The surface this nanobody covers on its target, a bacterial YbaB/EbfC family DNA-binding protein, combines the edge of a strand with a helical face rich in lysine and glutamate.

Target sequence: MELRKEAKNIQAKLKKIHIEASDDNNNVKITMDAEQKVLKVEILQEVAKEQMESALVDAMNKAIKKSQEIAAENMKGILGDLSAGM

Starting nanobody: QVQLVESGGGSVQPGESLRLSCQASGRIFSFLSMAWYRQAPGKQRELVARIYTDGTKIYGDSAWGRFTISRDNTRNTVYLQMTSLNVEDTAVYYCNGAFSTSGSSLGGIQYWGRGTQVTVSS

All structures and binding outcomes here are computed, and none has been checked by experiment. Numbering is sequential along each chain and follows no antibody scheme. Each design is made from, and compared with, the best one so far, called the incumbent.

## Design 1

Problem: In the binder's CDR2, Thr56 rests against target Ala21 and Lys66, while Tyr59 pairs its backbone with target His18 and lies against Glu20. In what direction, if any, would T56A+Y59L move binding?

Solution: Predicted binding stays put, and the starting design remains the incumbent. Both new residues keep the old contacts, and binder Asp54 gains a salt bridge to target Lys66. The ring at 59 seems dispensable, probably because leucine offers the same backbone bond and enough bulk.

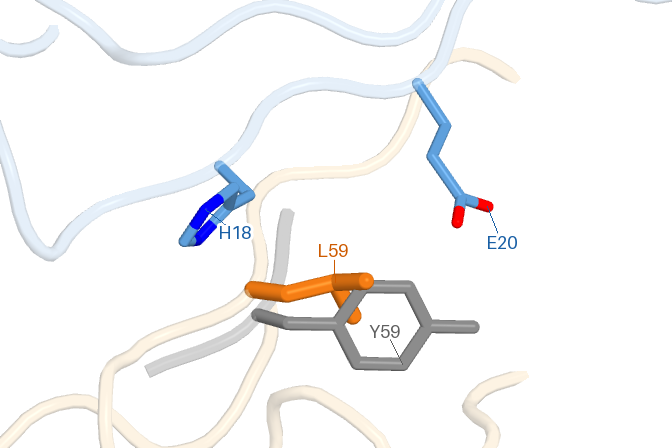
Y59L beside target His18 and Glu20, with the old side chain gray, the new one orange and target residues blue. The close-ups each come from a single predicted structure, whose polar contacts are dashed; only those that persist from model to model count as bonds in the text.

## Design 2

Problem: Binder Tyr52, also in CDR2, leans on target Lys66, as does Thr56. Will Y52L+T56R let the binder engage the target more strongly?

Solution: No, it is predicted to engage far less strongly, and the pair is dropped. No reliable bound arrangement emerges. Arginine may be repelled by the nearby target lysines, but its effect cannot be separated from the loss of tyrosine.

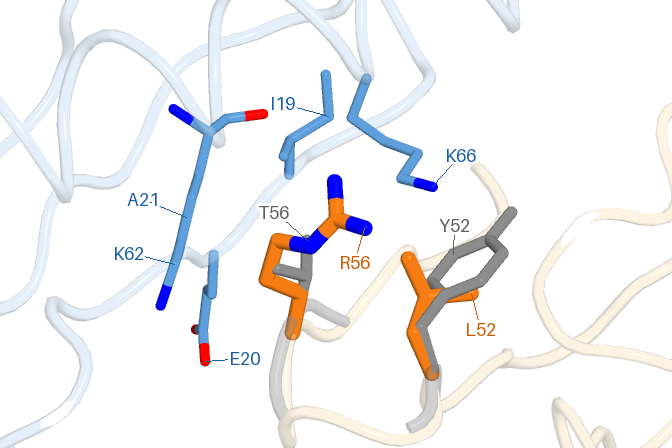
Y52L+T56R laid onto the incumbent's pose, near target Ala21, Lys62 and Lys66.

## Design 3

Problem: Binder Tyr52 meets the positively charged target Lys66 with a neutral ring. What does Y52D do to affinity?

Solution: It raises predicted affinity, and this design becomes the incumbent. Asp52 forms a salt bridge with Lys66, while binder Ile58 trades its contact with target Ile19 for one with Lys66. The new charge pair apparently outweighs the cost of placing aspartate near the negative target Glu69.

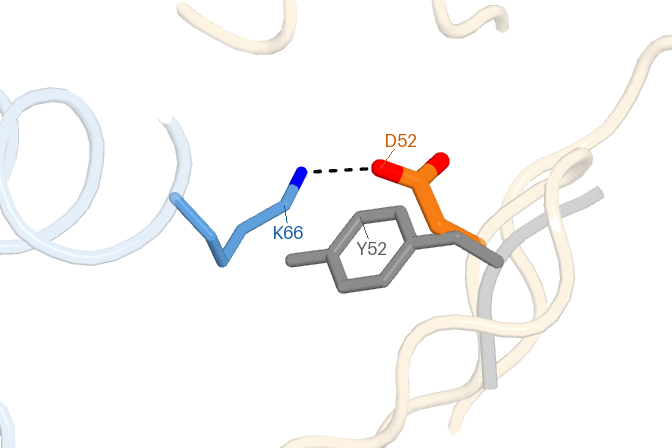
Y52D beside target Lys66.

## Design 4

Problem: Binder Tyr59 lies along target His18 and Glu20, and Ser102 in CDR3 grazes target Lys65 and Glu69. How does Y59W+S102K compare with the incumbent?

Solution: It is expected to underperform and is set aside. Trp59 keeps the old contacts and adds packing against His18, and binder Lys57 gains a salt bridge to Glu20, yet Lys102 finds no stable partner. The gains do not explain the decline; an extra positive charge near the target's lysines might.

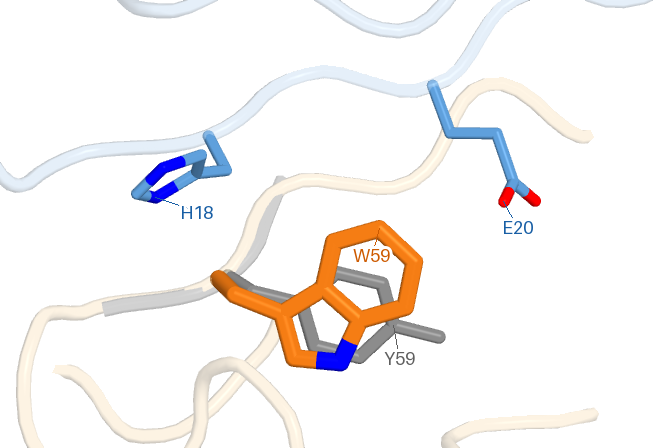
Y59W beside target His18 and Glu20.

## Design 5

Problem: Binder Thr56 touches target Lys66, and the backbone of binder Gly103 hydrogen-bonds to target Glu69. Does T56P+G103M give better affinity than the incumbent has?

Solution: No, computed affinity is far poorer, so the incumbent stands. Pro56 contacts target Ala21 and Lys66, but Met103 loses the bond to Glu69. Either mutation could strain the backbone, since proline restricts it and methionine lacks glycine's freedom.

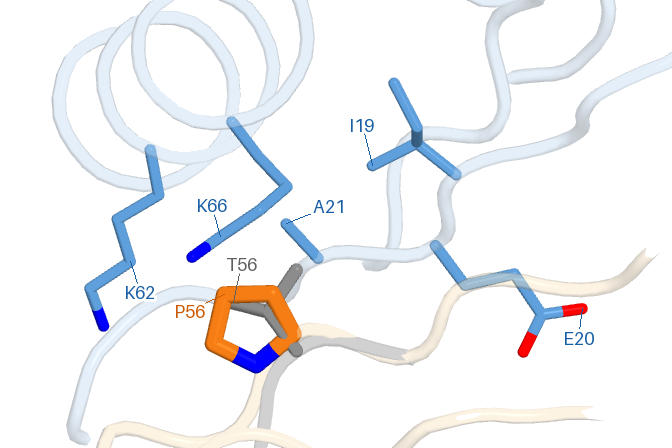
T56P near target Ala21, Lys62 and Lys66.

## Design 6

Problem: Binder Asp54 only brushes target Lys62, Thr56 rests on target Lys66, and Ser102 skims target Lys65 and Glu69. Briefly, what does D54I+T56V+S102T do to binding?

Solution: It improves modelled binding, and all three mutations are carried forward. Ile54 lies against Lys62, Val56 against target Ala21, Lys62 and Lys66, and Thr102 against target Glu69 and Ile70. New hydrogen bonds join binder Thr101 to Lys66 and Glu69, and binder Ser104 to target Glu73. Binder Asp52 no longer sits close to Glu69.

Lysine carries its charge on a long hydrocarbon stem, which plausibly suits these branched, nonpolar neighbours. CDR3 also appears better seated, so no single mutation can take the credit.

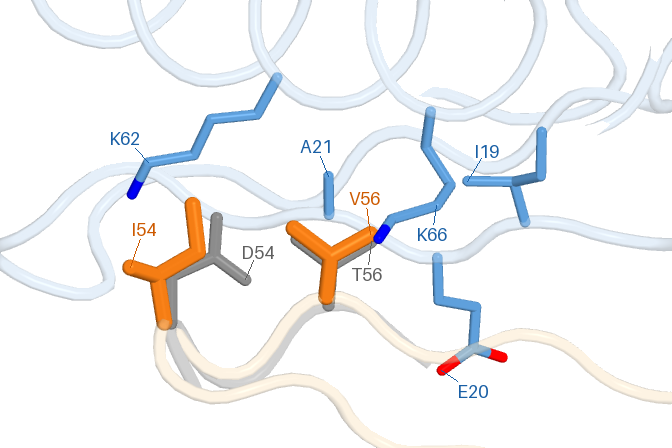
D54I+T56V near target Ala21, Lys62 and Lys66.

## Design 7

Problem: Binder Ile54 and Leu106 lie against target Lys62 and Lys76, respectively. Which way, if any, would I54E+L106E move binding?

Solution: Predicted binding hardly moves, and neither mutation is kept. Glu54 only grazes Lys62, while Glu106 retains contact with Lys76 but approaches the like-charged target Glu73. Neither forms a salt bridge, so an acid placed near a lysine does not guarantee one.

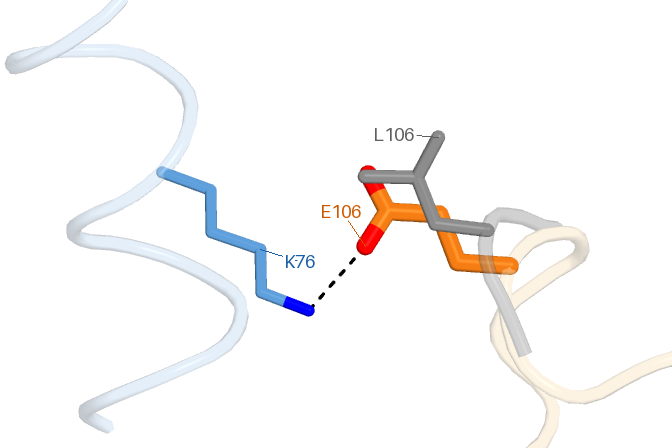
L106E beside target Lys76.

## Design 8

Problem: In the binder's CDR3, Thr102 contacts target Glu69 and Ile70, Ser104 hydrogen-bonds to target Glu73, and Leu106 touches target Lys76. Will T102S+S104G+L106S make the binder engage more strongly?

Solution: No, it is expected to engage about as strongly, and the incumbent stays. Positions 102 and 104 lose steady contact and Ser106 merely brushes Glu73, while binder Ser105 settles against that glutamate. This stretch seems able to rearrange at little cost.

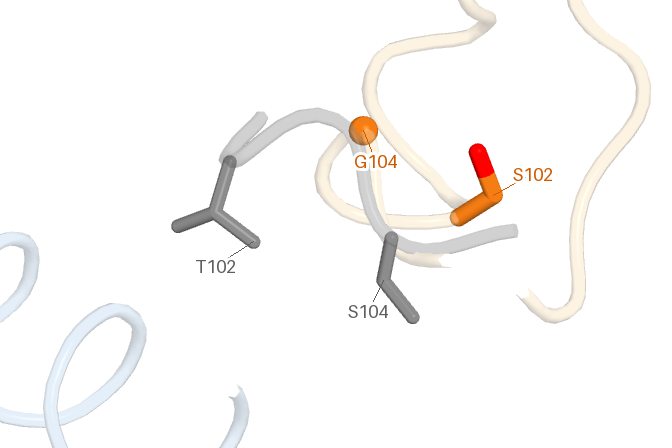
T102S+S104G with the old binder laid onto the new pose and no target residue near enough to draw.

## Design 9

Problem: Binder Asp52 forms a salt bridge with target Lys66, and Tyr59 sits along target His18 and Glu20. What does D52W+Y59D do to affinity?

Solution: It sharply reduces predicted affinity and is discarded. The binder cannot be placed on the target with confidence. Tryptophan removes the charge partner of Lys66, and Asp59 would face the negative Glu20, so both mutations may contribute.

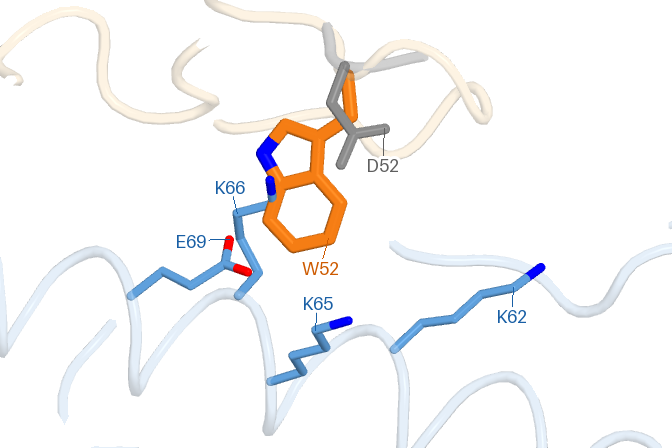
D52W laid onto the incumbent's pose, near target Lys62, Lys65, Lys66 and Glu69.

## Design 10

Problem: Binder Tyr59 contacts target His18 and Glu20, while Ser104 touches and hydrogen-bonds to target Glu73. Evaluate Y59L+S104Y against the incumbent.

Solution: It probably matches the incumbent in modelled binding and is not adopted. Leu59 again preserves the strand contacts. Tyr104 reaches target Lys13, Ile17 and Ile70 and bonds to Glu73 through its backbone, and binder Thr102 and Ser105 also gain bonds to Glu73. The contacts do not explain why so much addition brings no benefit.

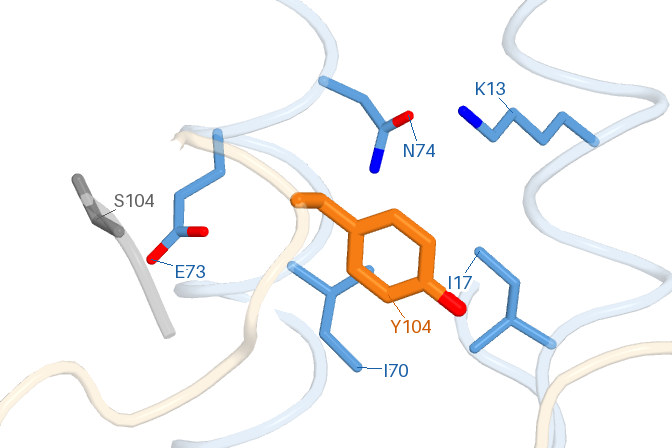
S104Y near target Lys13, Ile17, Ile70 and Glu73, with the old binder laid onto the new pose.

## Design 11

Problem: Binder Ile58 sits against target Lys66 and Ile70, and binder Thr101 hydrogen-bonds to target Lys66 and Glu69. Does I58V+T101S give better affinity?

Solution: Yes, computed affinity is better, making this the incumbent. Val58 keeps the same partners. Ser101 retains the backbone bond to Lys66 and the bond to Glu69, though its side-chain bond to Lys66 is absent in this model. Each residue is one carbon smaller, which may ease the fit, but the contacts show no clear cause.

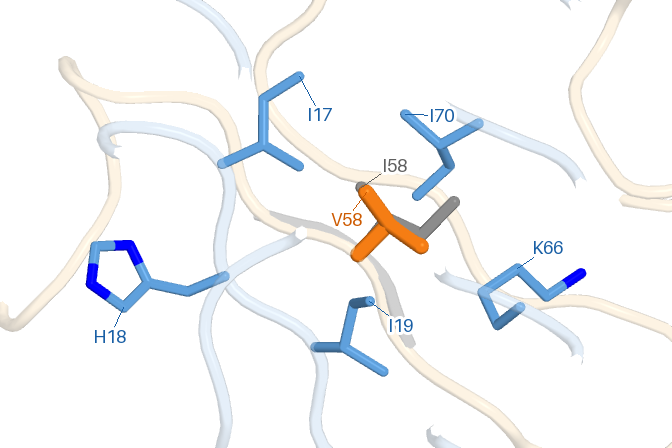
I58V near target Ile19, Lys66 and Ile70.

## Design 12

Problem: Binder Asp52 pairs with target Lys66, Lys57 shares a backbone hydrogen bond with target Glu20, and Ser101 bonds to target Lys66 and Glu69. In short, how does D52S+K57S+S101R affect binding?

Solution: It severely impairs predicted binding, and the incumbent holds. No dependable model of the complex results. Serine cannot supply the salt bridge, and arginine may crowd or repel Lys66, although a contribution from K57S cannot be excluded.

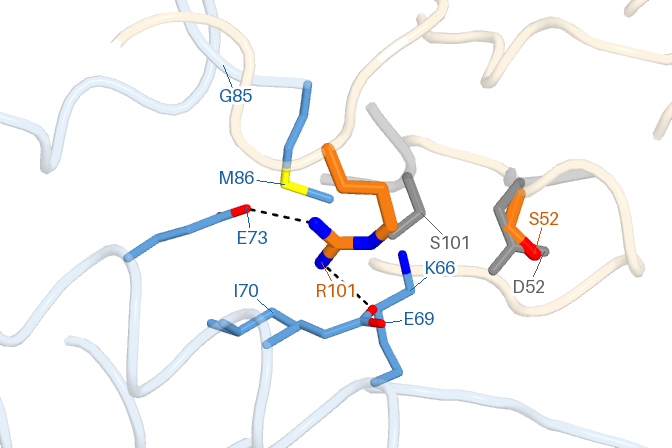
D52S+S101R with target Lys66, Glu69, Ile70 and Glu73.

## Design 13

Problem: Binder Gly55 in CDR2 makes only glancing contact with target Glu20. In what direction, if any, would G55R shift binding?

Solution: Expected binding stays level, and glycine is retained. Arg55 makes the same marginal contact and forms no salt bridge, suggesting that its side chain lies mostly outside the interface.

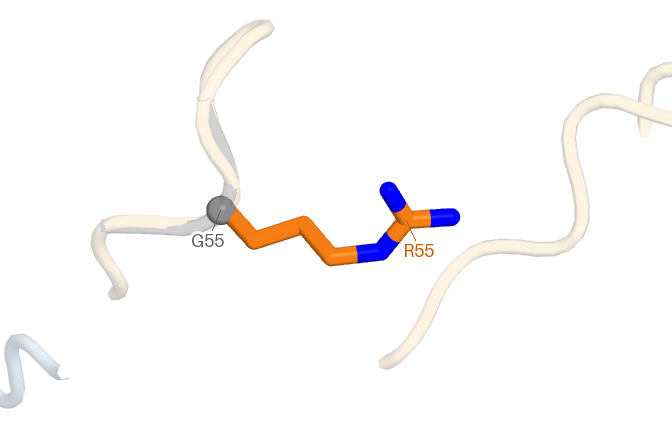
G55R, with no target residue close enough to be shown.

## Design 14

Problem: Binder Asp52 pairs with target Lys66, Ile54 touches target Lys62, and Thr102 rests on target Glu69. Will D52Y+I54D+T102P let the binder hold the target more strongly?

Solution: No, the predicted hold is weaker, and the mutations are dropped. Tyr52 touches Lys66 without a salt bridge, and Asp54 and Pro102 have no lasting contacts. Binder Val56 loses Lys62, and Ser101 loses its bonds to Lys66 and Glu69. Undoing Y52D probably costs something, and proline may displace the adjacent Ser101.

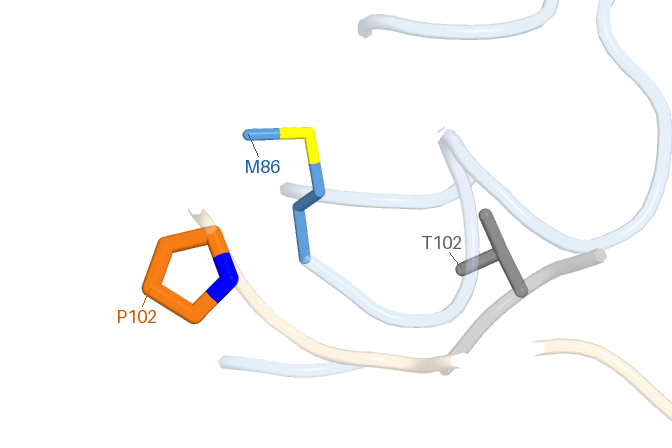
T102P with target Met86, the old binder laid onto the new pose.

## Design 15

Problem: Binder Phe31 in CDR1 has no consistent target contact, while Leu106 lies against target Lys76. What does F31K+L106S do to affinity?

Solution: It raises modelled affinity, and both mutations join the incumbent. Lys31 likewise has no regular partner, and Ser106 only skims target Glu73 and Lys76. These contacts do not account for the gain, and L106S has already appeared in the neutral Design 8.

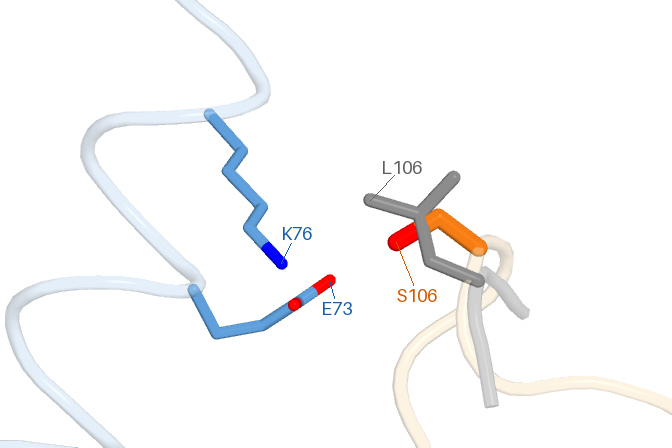
L106S near target Glu73 and Lys76.

## Design 16

Problem: Binder Asp52 pairs with target Lys66, Val56 nestles among target Ala21, Lys62 and Lys66, and Thr102 contacts target Glu69 and Ile70. Evaluate D52Y+V56I+T102S against the incumbent.

Solution: It is predicted to underperform and is not kept. Tyr52 replaces the salt bridge with simple packing, Ile56 loses Ala21, and Ser102 just grazes target Glu73. Binder Ile54 also parts from Lys62, Trp64 parts from target Glu20, and Ser101 loses a hydrogen bond to Lys66 that the present incumbent makes. Design 3 makes the missing aspartate a likely contributor.

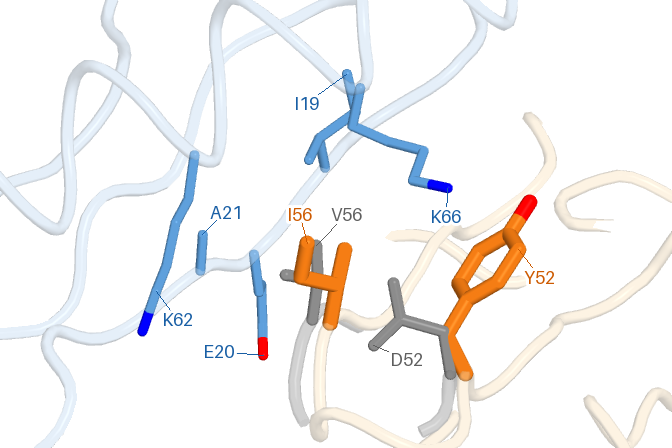
D52Y+V56I near target Ala21, Lys62 and Lys66.

## Design 17

Problem: Binder Ile54 touches target Lys62, Val56 contacts target Ala21, Lys62 and Lys66, and Ser105 has no stable partner. Does I54K+V56L+S105T give better affinity than the incumbent has?

Solution: No, predicted affinity is far poorer, and the incumbent remains. Lys54 and Thr105 make no steady contact, while Leu56 extends to target Ile19 as well. Binder Ser101 loses a bond to Lys66, and Thr102 loses target Ile70. Repulsion between Lys54 and Lys62 is plausible, as is displacement by the larger leucine.

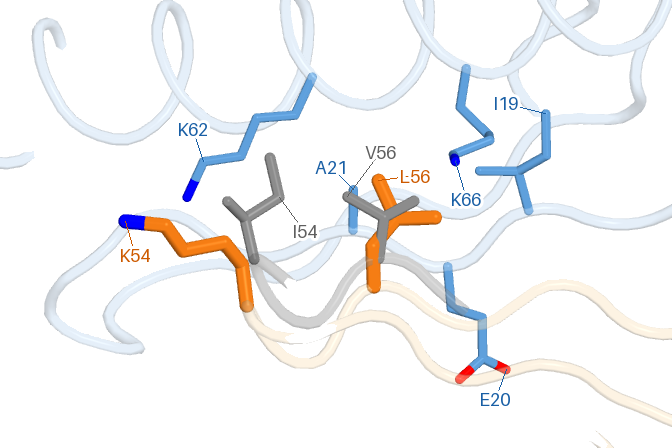
I54K+V56L near target Ile19, Ala21, Lys62 and Lys66.

## What the target wants

The best design is Design 15, which carries F31K+Y52D+D54I+T56V+I58V+T101S+S102T+L106S and is predicted to bind far better than the start.

Final sequence: QVQLVESGGGSVQPGESLRLSCQASGRIFSKLSMAWYRQAPGKQRELVARIDTIGVKVYGDSAWGRFTISRDNTRNTVYLQMTSLNVEDTAVYYCNGAFSSTGSSSGGIQYWGRGTQVTVSS

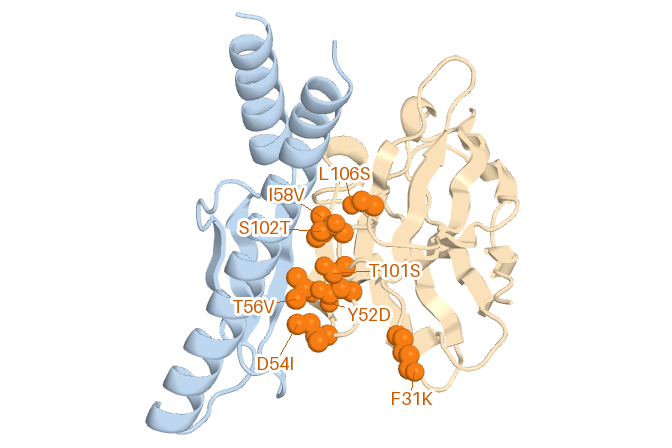
The final complex, with the target pale blue, the binder pale orange and side chains that differ from the start as orange spheres.

The predictions favor a binder organised around target Lys66. Aspartate at binder position 52 pairs with its charge, and this is the only gain traced to a single mutation. Compact nonpolar residues, Val56 and Val58, lie against the same lysine and reach target Ala21 and Ile70, respectively. Binder Ile54 covers target Lys62, although a design with glutamate there fares similarly. In CDR3, the favored combination has small hydroxyl-bearing residues at 101 and 102, meeting target Lys66, Glu69 and Ile70.

Along the strand, binder positions 57 and 59 make backbone bonds to target Glu20 and His18, with tyrosine or leucine serving at 59. The binder's framework adds Trp64 against target His18, Glu20 and Thr31, and Asp61 against target Lys16, though neither is tested by mutation. Binder positions 55, 104 and 106 appear tolerant.

The predictions disfavor every design that gives up Asp52. They also disfavor designs with positive charge at binder positions 54, 56, 101 or 102, near the lysine-rich helix, and those with proline at 56 or 102, aspartate at 59 or methionine at 103. These warnings are less certain, because each of those mutations comes in combination with others.